# Antibody Fv substitutions against a WYL domain-containing protein

Target, a WYL domain-containing protein from Bacillota (possibly a single domain of it): MPVNINFFRRSLCKNIFNAHQARWIRERTWHHSQQIEENPDGSLILTLKVSSLDAVKRWVMSFGAHAEVLSPPELQKEIKSDLQKMLQFYSN

Starting Fv, with VH and VL each numbered sequentially: VH: QVQLVETGGGLVQPGGSLRLSCEASEITISNHTMTWVRQAPGKGLEWVSLITVSGKTYLSDSLKGRFTVSRDNSKNTMNLEMNSLRAGDTAVYYCARRDIRGIFGMDVWGQGTTVTVSS VL: AIQLTQSPSSLSASVGDRVTITCQATHDNGGIYNWYQQKPGKAPKLLIYDDDQLYTGVPSRFSGSGFGTTFTFTISSLQPEDIATYFCHQVKNRINIFGPGTKVEIK

In silico complex, binder last:
């Protein structure tokens, strides 16, 4: 079953994983479009071309503070909003 | 300003060897993916090779076995060793870097060094 | 292996014209595209990176777009200093491929 990629707009999503998480991230292919770039401190940047930012948001957030979205700005804003709401759940 | 300077070009006979160097200033070369790109006279750009931050090397398939890319972090240089040179290797050779922030474009280029392979 | 073509191979336009250059891949491998400007005797300069992002210091008249196998580069209002050859470039799994270039001239 071909994915109709000609009918889906794709967004480049760049995610940085700290050195701790990077050791685990590089062991799997998370998405067929992924491309990985290494940083000197052992962190890595994983770039995806995806049709849905919602799926990427859930995936990145599952790594907690070990992962940060570098782009796009729209996804950064959504995560920030969610984190602000989530912080209220755990505030003293 | 960040600057890349290529050296080592010159005239060489077919079958000969040459070593090119790319020296960087105002950046630490080992923090970036570094790339060699060549351009034959009147022709387009052709990727030659790259070396990653971790030191892994990748070459264009057509050049494997003849060219080797390496990095000397103590000298802040990238090198291209070219062996078994052919007329088709005549080109300006550029070094270029990719930005550390995961940008896939090459944002800093040297001015190039000319290699001429002629009989 | 994937190949890139560019159309047109050359063009001549007037100052102020919109110029569009197309980069076509033989198949969609999910690669990431960049665009460079090169003037005679000079090194290439990065204009557009990561498909559609304007590089720092590049005038806003330059833009990129596309998906799948077709990527376009646009100069919204051609200026005299834009006379150059323009190259598309794809990166996938450390493999780099350049398009053959499009020469842009002023009438």

All structures and binding effects here are predicted by computation, and none was measured experimentally.

## Candidate 1

VH Asn31 rests against target Pro40, and VH Ser54 hydrogen-bonds to target Glu38. What follows from VH p.Asn31Met with VH p.Ser54Tyr?

Result: Predicted affinity falls, so the starting design remains the parent sequence. VH Met31 still meets target Pro40, while VH Tyr54 lies against target Glu38 and bonds to the backbone of target Asn39 and Gly42. VH Thr33 loses its hydrogen bond to target Glu37. The larger side chains may shift these loops, though neither is tested alone.

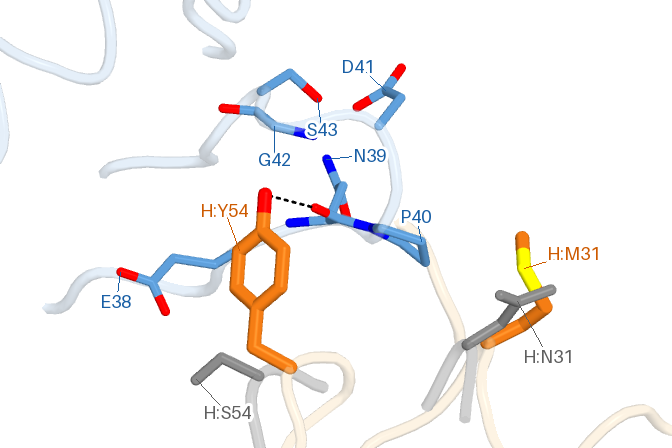
VH p.Ser54Tyr and p.Asn31Met near target Glu38, Asn39, Pro40 and Gly42, with old side chains gray, new ones orange and target residues blue. Each close-up shows one of several predicted models, with close polar atoms joined by dashes; the discussion ignores those that don't recur across predictions.

## Candidate 2

VH Asn31 contacts target Pro40, VH Val53 contacts target Glu38 and Pro40, and VL Asp28 grazes target Arg10. How do VH p.Asn31Ala, VH p.Val53Ile and VL p.Asp28Trp fare together?

Result: The candidate ranks worse and is dropped. VL Trp28 leans on target Arg10 and His32, but VH Ala31 hardly reaches target Pro40, which is also the only partner left to VH Ile53. Hydrogen bonds from VH Thr33 and Ser54 to target Glu37 and Glu38 disappear. The tryptophan's added surface apparently cannot offset the combined losses.

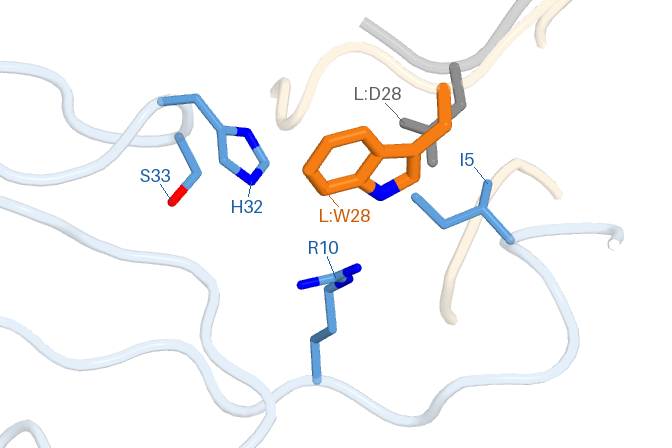
VL p.Asp28Trp near target Ile5, Arg10, His32 and Ser33.

## Candidate 3

VH Ile100 has no stable partner, VL Gly30 skims target Gln35 and Lys49, and VL Lys92 hydrogen-bonds to the backbone of target His32. What do VH p.Ile100Lys, VL p.Gly30Ser and VL p.Lys92Gln do?

Result: Predicted affinity is about unchanged, and the parent sequence stays. VL Ser30 hydrogen-bonds to target Arg10 and touches target Ser33, while VL Gln92 gives up the backbone bond and only brushes target Gln35. VH Lys100 finds no lasting contact. A gain and a loss in VL may cancel.

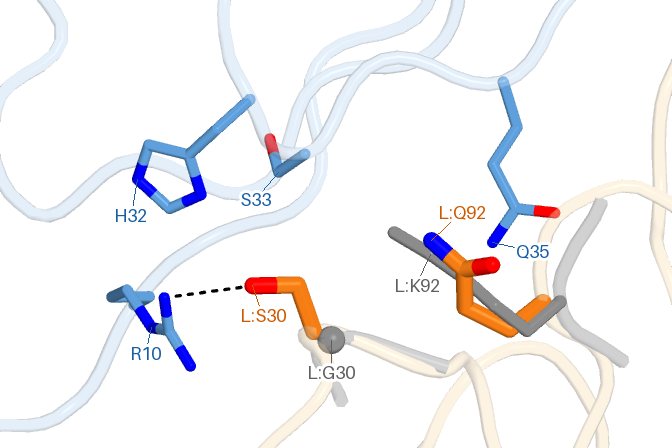
VL p.Gly30Ser and p.Lys92Gln beside target Arg10, His32, Ser33 and Gln35.

## Candidate 4

VL Asp50 touches target Leu12 and forms a salt bridge with target Lys14. VL Val91 makes a backbone hydrogen bond to target Gln35, and VH Asn31 meets target Pro40. What happens with VH p.Asn31Ala, VL p.Asp50Trp and VL p.Val91Gln?

Result: The candidate ranks far worse and is discarded. The complex cannot be modelled reliably, so its contacts are unknown. Replacing a charge partner with a bulky ring is a plausible cause, but the other substitutions may contribute.

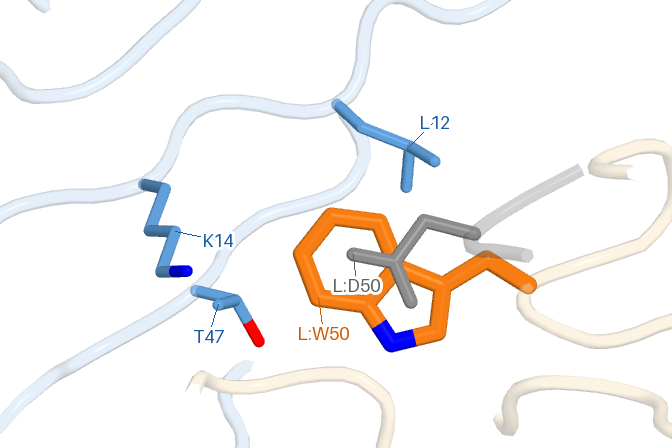
VL p.Asp50Trp with target Leu12, Lys14 and Thr47.

## Candidate 5

VL Asp50, in CDR-L2, pairs with target Lys14 beside target Leu12. What is the effect of VL p.Asp50Gln alone?

Result: It is predicted to diminish binding, so aspartate stays. VL Gln50 still touches target Leu12 but offers target Lys14 only a hydrogen bond. The backbone bond to that lysine passes from VH Gly102 to VH Arg101, and VL Phe67 gains contact with target Arg9. A neutral amide seems a poor replacement for negative charge here.

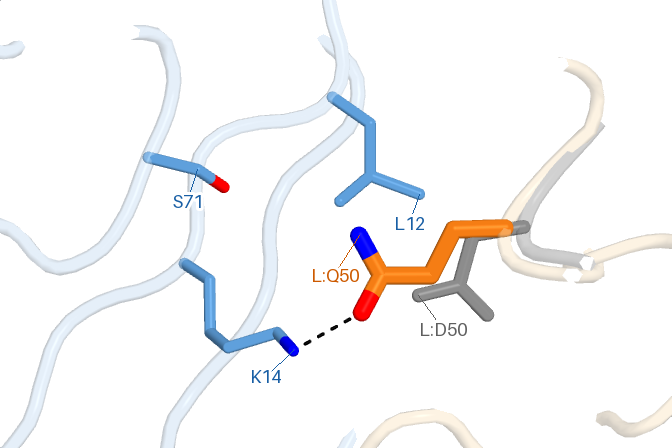
VL p.Asp50Gln with target Leu12, Lys14 and Ser71.

## Candidate 6

VL Gly30, in CDR-L1, makes only glancing contact with target Gln35 and Lys49. How does VL p.Gly30Gln compare?

Result: Predicted affinity rises, and this becomes the parent sequence. VL Gln30 hydrogen-bonds to target His32 and fits against both it and target Ser33. A polar side chain probably helps by reaching a target loop that glycine leaves unengaged.

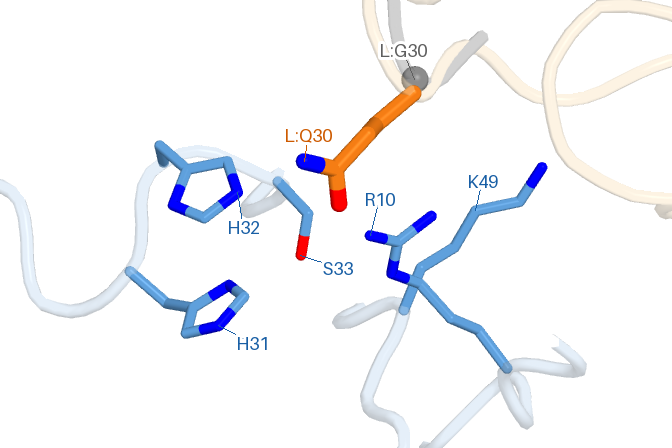
VL p.Gly30Gln near target Arg10, His32, Ser33 and Lys49.

## Candidate 7

VL Lys92, in CDR-L3, hydrogen-bonds to the backbone of target His32. What does VL p.Lys92Ile do?

Result: Predicted affinity decreases, and lysine is retained. VL Ile92 sits against target Gln35, and contacts appear between VH Val53 and target Glu38 and between VL Gln30 and target Arg10. These apparently do not repay the lost hydrogen bond, which a hydrocarbon side chain cannot make.

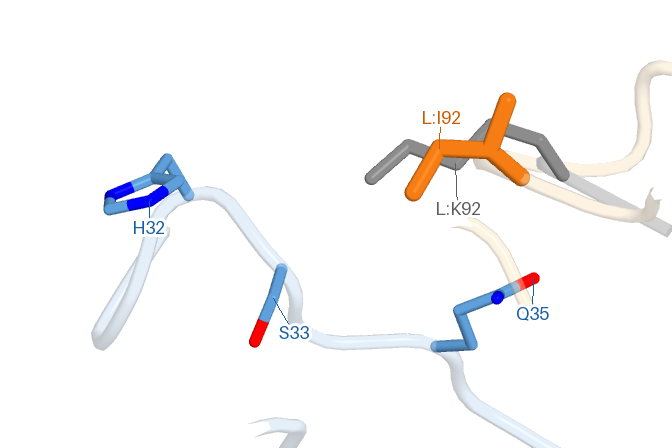
VL p.Lys92Ile beside target His32, Ser33 and Gln35.

## Candidate 8

VH Val53 touches target Pro40, VH Arg101 grazes target Ile45, and VH Gly102 makes a backbone hydrogen bond to target Lys14. What comes of VH p.Val53Lys, p.Arg101Tyr and p.Gly102Trp?

Result: The candidate ranks far worse and is set aside. No dependable binding arrangement emerges. CDR-H3 may need the small size or flexibility of VH Gly102 to approach the target, although the three substitutions cannot be separated.

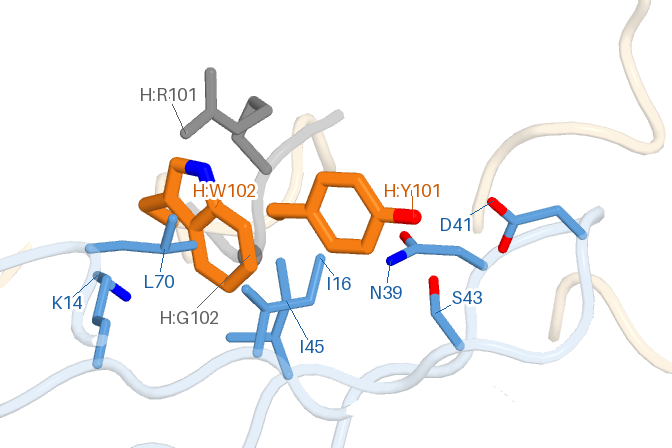
VH p.Gly102Trp and p.Arg101Tyr, overlaid on the parent sequence's pose, near target Lys14, Ile16, Ile45 and Leu70.

## Candidate 9

VH Arg98 forms a salt bridge with target Glu37, VL Gln30 engages target His32 and Ser33, and VL Arg94 hydrogen-bonds to the backbone of target Ile36. How do VH p.Arg98Lys, VL p.Gln30Asp and VL p.Arg94Tyr fare?

Result: Together they are predicted to boost binding, and all three enter the parent sequence. VL Asp30 keeps contact with target His32 and Ser33 and adds a salt bridge to target Arg10. VH Lys98 lies against target Glu37 and preserves that bridge, though VH Thr33 loses its bond to the same glutamate. VL Tyr94 keeps the backbone bond. The new charge pair is a likely contributor, but it is not isolated.

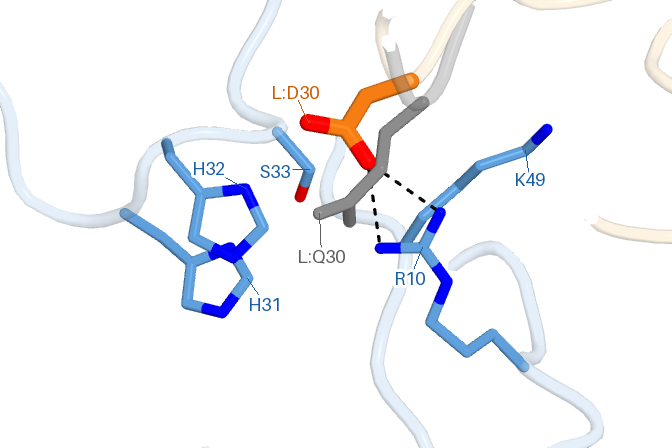
VL p.Gln30Asp near target Arg10, His32, Ser33 and Lys49.

## Candidate 10

VL Asn93, in CDR-L3, makes a backbone hydrogen bond to Gln35 on a target strand. What follows from VL p.Asn93Tyr?

Result: Predicted affinity falls sharply, so asparagine stays. VL Tyr93 keeps its own backbone bond, but neighbouring VL Tyr94 loses its bond to the backbone of target Ile36. The large ring may disturb how the loop lies against the strand.

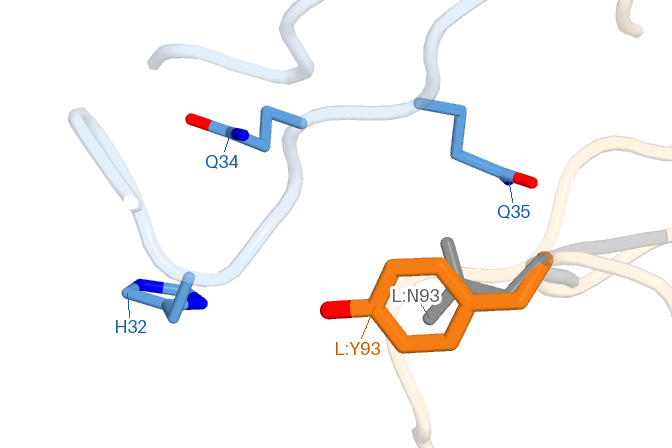
VL p.Asn93Tyr beside target His32, Gln34 and Gln35.

## Candidate 11

VL Asp30 engages target Arg10, His32 and Ser33, while VL Val91 and Lys92 hydrogen-bond to target Gln35 and His32, respectively. What happens with VL p.Asp30His, p.Val91Asn and p.Lys92Phe?

Result: This combination ranks far worse and is not kept. VL His30 holds target His32 and Ser33 but lacks the salt bridge. VL Asn91 preserves the backbone bond, whereas VL Phe92 trades its hydrogen bond for contact with target Gln35, as isoleucine did. The losses at VL positions 30 and 92 probably add up.

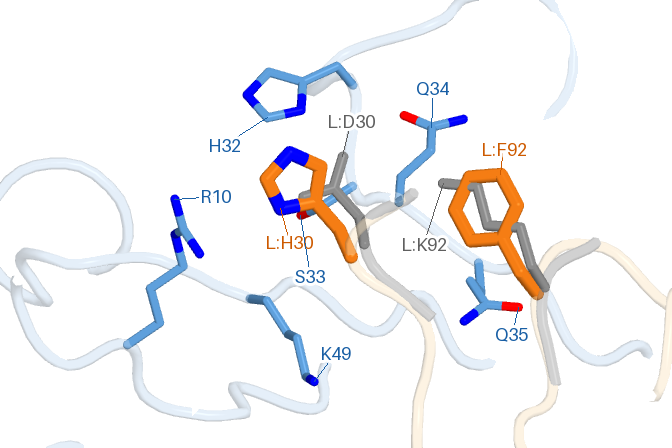
VL p.Asp30His and p.Lys92Phe with target Arg10, His32, Ser33 and Gln35.

## Candidate 12

VH Asn31 lies against target Pro40, and VL Asp30 pairs with target Arg10. How do VH p.Asn31Tyr and VL p.Asp30His compare with the parent sequence?

Result: Predicted affinity decreases, and neither is adopted. VH Tyr31 still meets target Pro40. VL His30 hydrogen-bonds to target Arg10 and His32 and touches target Ser33. A largely neutral histidine probably cannot match the aspartate's charge pairing, though the tyrosine may also cost something.

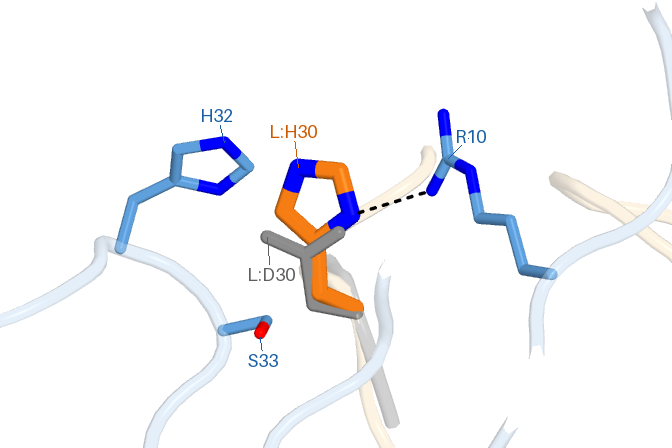
VL p.Asp30His near target Arg10, His32 and Ser33.

## Candidate 13

VH Arg101 skims target Lys14, Ile45 and Leu70, VL Asp30 engages target Arg10, His32 and Ser33, and VL Asn93 bonds to target Gln35. What do VH p.Arg101Gly, VL p.Asp30Gly and VL p.Asn93Val do?

Result: They are predicted to diminish binding greatly, and the parent sequence stands. VH Gly101 gains a backbone bond to target Glu37, and VL Val93 keeps its backbone bond, but VL Gly30 only brushes target Gln35 and Lys49. Losing the aspartate's contacts likely matters, and replacing VL Asn93 may again contribute.

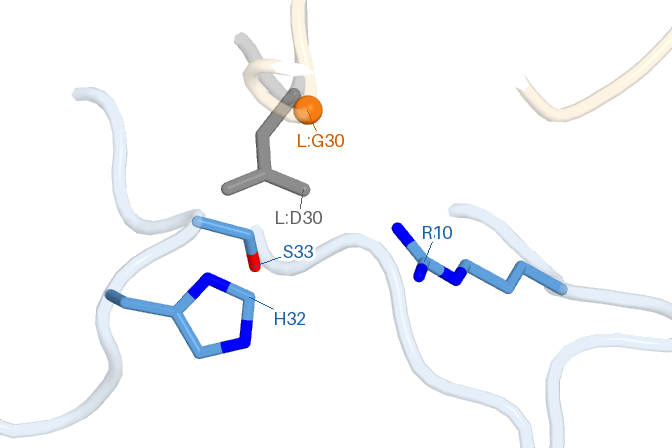
VL p.Asp30Gly near target Arg10, His32 and Ser33.

## Candidate 14

VH Ser54, in CDR-H2, hydrogen-bonds to target Glu38, and VH Ile100, in CDR-H3, now grazes target Glu37. What comes of VH p.Ser54Pro with VH p.Ile100Gly?

Result: Predicted affinity increases, and both join the parent sequence. VH Pro54 rests against target Glu38 without the hydrogen bond, and VH Gly100 remains marginal to target Glu37. The contacts do not explain the gain. Proline restricts a backbone and glycine frees it, so either might improve loop shape.

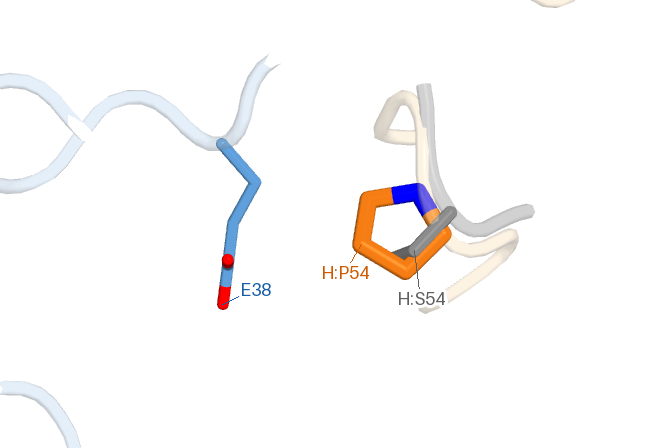
VH p.Ser54Pro beside target Glu38.

## Candidate 15

VH Arg101 lightly contacts target Lys14, Glu37 and Ile45, VL Asp30 bonds to target Arg10 and His32, and VL Val91 bonds to target Gln35. How do VH p.Arg101Met, VL p.Asp30Met and VL p.Val91Phe fare?

Result: The candidate ranks worse and is dropped. VH Met101 settles against target Ile45, and VL Phe91 retains the backbone bond. VL Met30 touches target Arg10, Ser33 and Lys49 but forms neither salt bridge nor hydrogen bond. Nonpolar contact seems insufficient at this polar patch, although the other substitutions could share responsibility.

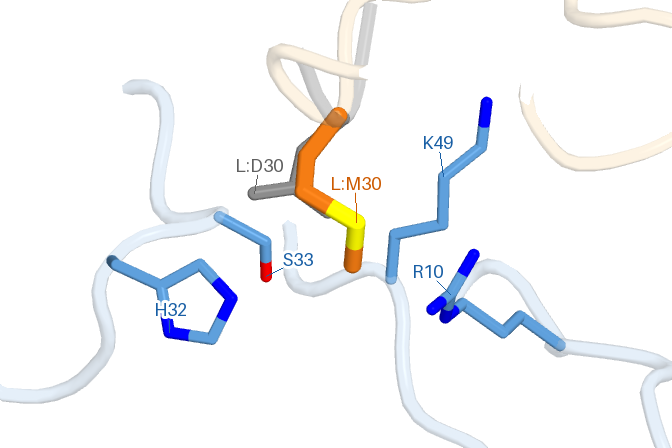
VL p.Asp30Met with target Arg10, His32, Ser33 and Lys49.

## Candidate 16

VH Asn31 meets target Pro40, and VH Phe104, in CDR-H3, lies across target Gln35 and Thr47. What is the effect of VH p.Asn31Thr with VH p.Phe104Tyr?

Result: The candidate ranks about the same, leaving the parent sequence in place. VH Thr31 keeps the proline contact. VH Tyr104 stays against target Gln35 and hydrogen-bonds to its backbone, but loses target Thr47. This may be an even trade between similar rings.

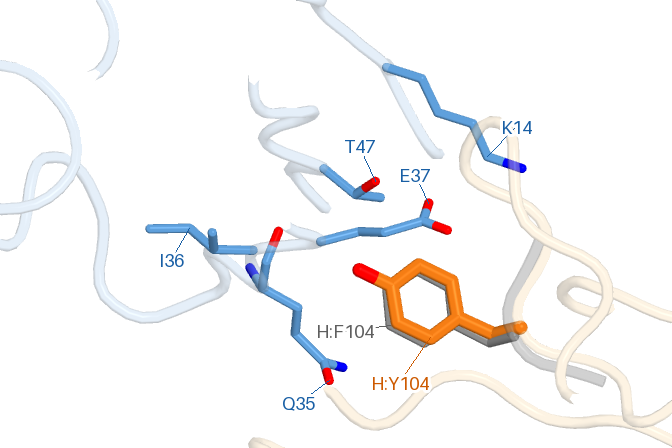
VH p.Phe104Tyr near target Gln35, Ile36, Glu37 and Thr47.

## Candidate 17

VH Asn31 touches target Pro40, VH Asp99 grazes target Glu37, and VH Phe104 covers target Gln35 and Thr47. What follows from VH p.Asn31Trp, p.Asp99Asn and p.Phe104Asn?

Result: Predicted affinity falls, and none is kept. VH Trp31 still meets target Pro40, but VH Asn99 and Asn104 make no lasting target contact, and VH Lys98 loses its salt bridge to target Glu37. Removing the aromatic ring may loosen CDR-H3, though its effect is not isolated.

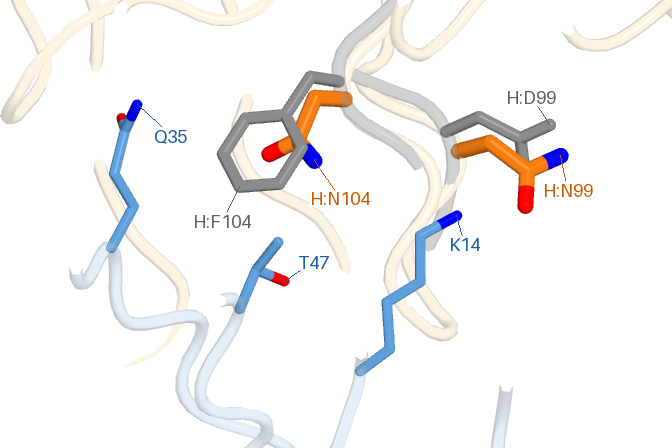
VH p.Phe104Asn and p.Asp99Asn with target Lys14, Gln35 and Thr47.

## What this target wants from a binder

Candidate 14 is the best overall, ranking far better than the start with a confidently predicted interface. It carries VH p.Ser54Pro, p.Arg98Lys and p.Ile100Gly, plus VL p.Gly30Asp and p.Arg94Tyr.

Final sequence: VH: QVQLVETGGGLVQPGGSLRLSCEASEITISNHTMTWVRQAPGKGLEWVSLITVPGKTYLSDSLKGRFTVSRDNSKNTMNLEMNSLRAGDTAVYYCARKDGRGIFGMDVWGQGTTVTVSS VL: AIQLTQSPSSLSASVGDRVTITCQATHDNDGIYNWYQQKPGKAPKLLIYDDDQLYTGVPSRFSGSGFGTTFTFTISSLQPEDIATYFCHQVKNYINIFGPGTKVEIK

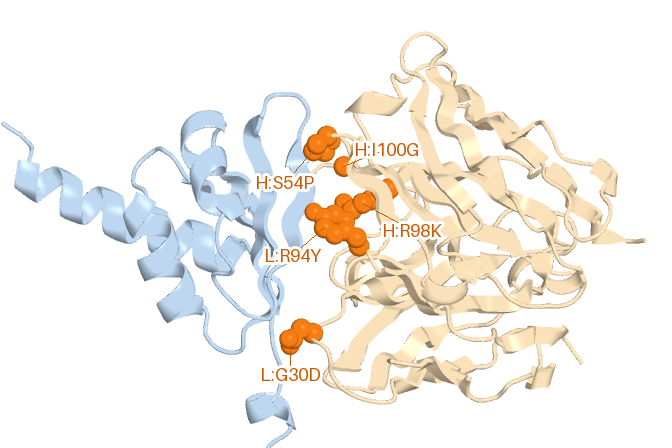
The whole final complex, with the target pale blue, the binder pale orange and side chains that differ from the start as orange spheres.

The predictions favor acidic VL residues facing the target's basic ones. VL Asp28 and Asp30 pair with target Arg10, and VL Asp50, Asp51 and Asp52 pair with target Lys14, Lys49 and Arg9, respectively. VL Asp30 also reaches target His32 and Ser33. Nearby, VL Ile32 and framework Phe67, neither of them varied, supply nonpolar contact with target Leu12, Ile5 and Phe8.

Along target His32 to Ile36, they favor preserving the hydrogen bonds of VL positions 91 to 94, with lysine at 92 and asparagine at 93. In VH, they favor a positive residue at 98 for target Glu37, an aromatic ring at 104 against target Gln35, and probably glycine at 102. VH Pro54 and Gly100 are supported only as a pair.

Single substitutions argue against neutralizing VL Asp50, making VL Lys92 hydrophobic or putting tyrosine at VL position 93. Combined substitutions warn less directly against replacing VL Asp30 or crowding VH positions 101 and 102, and show no benefit from changing VH Asn31.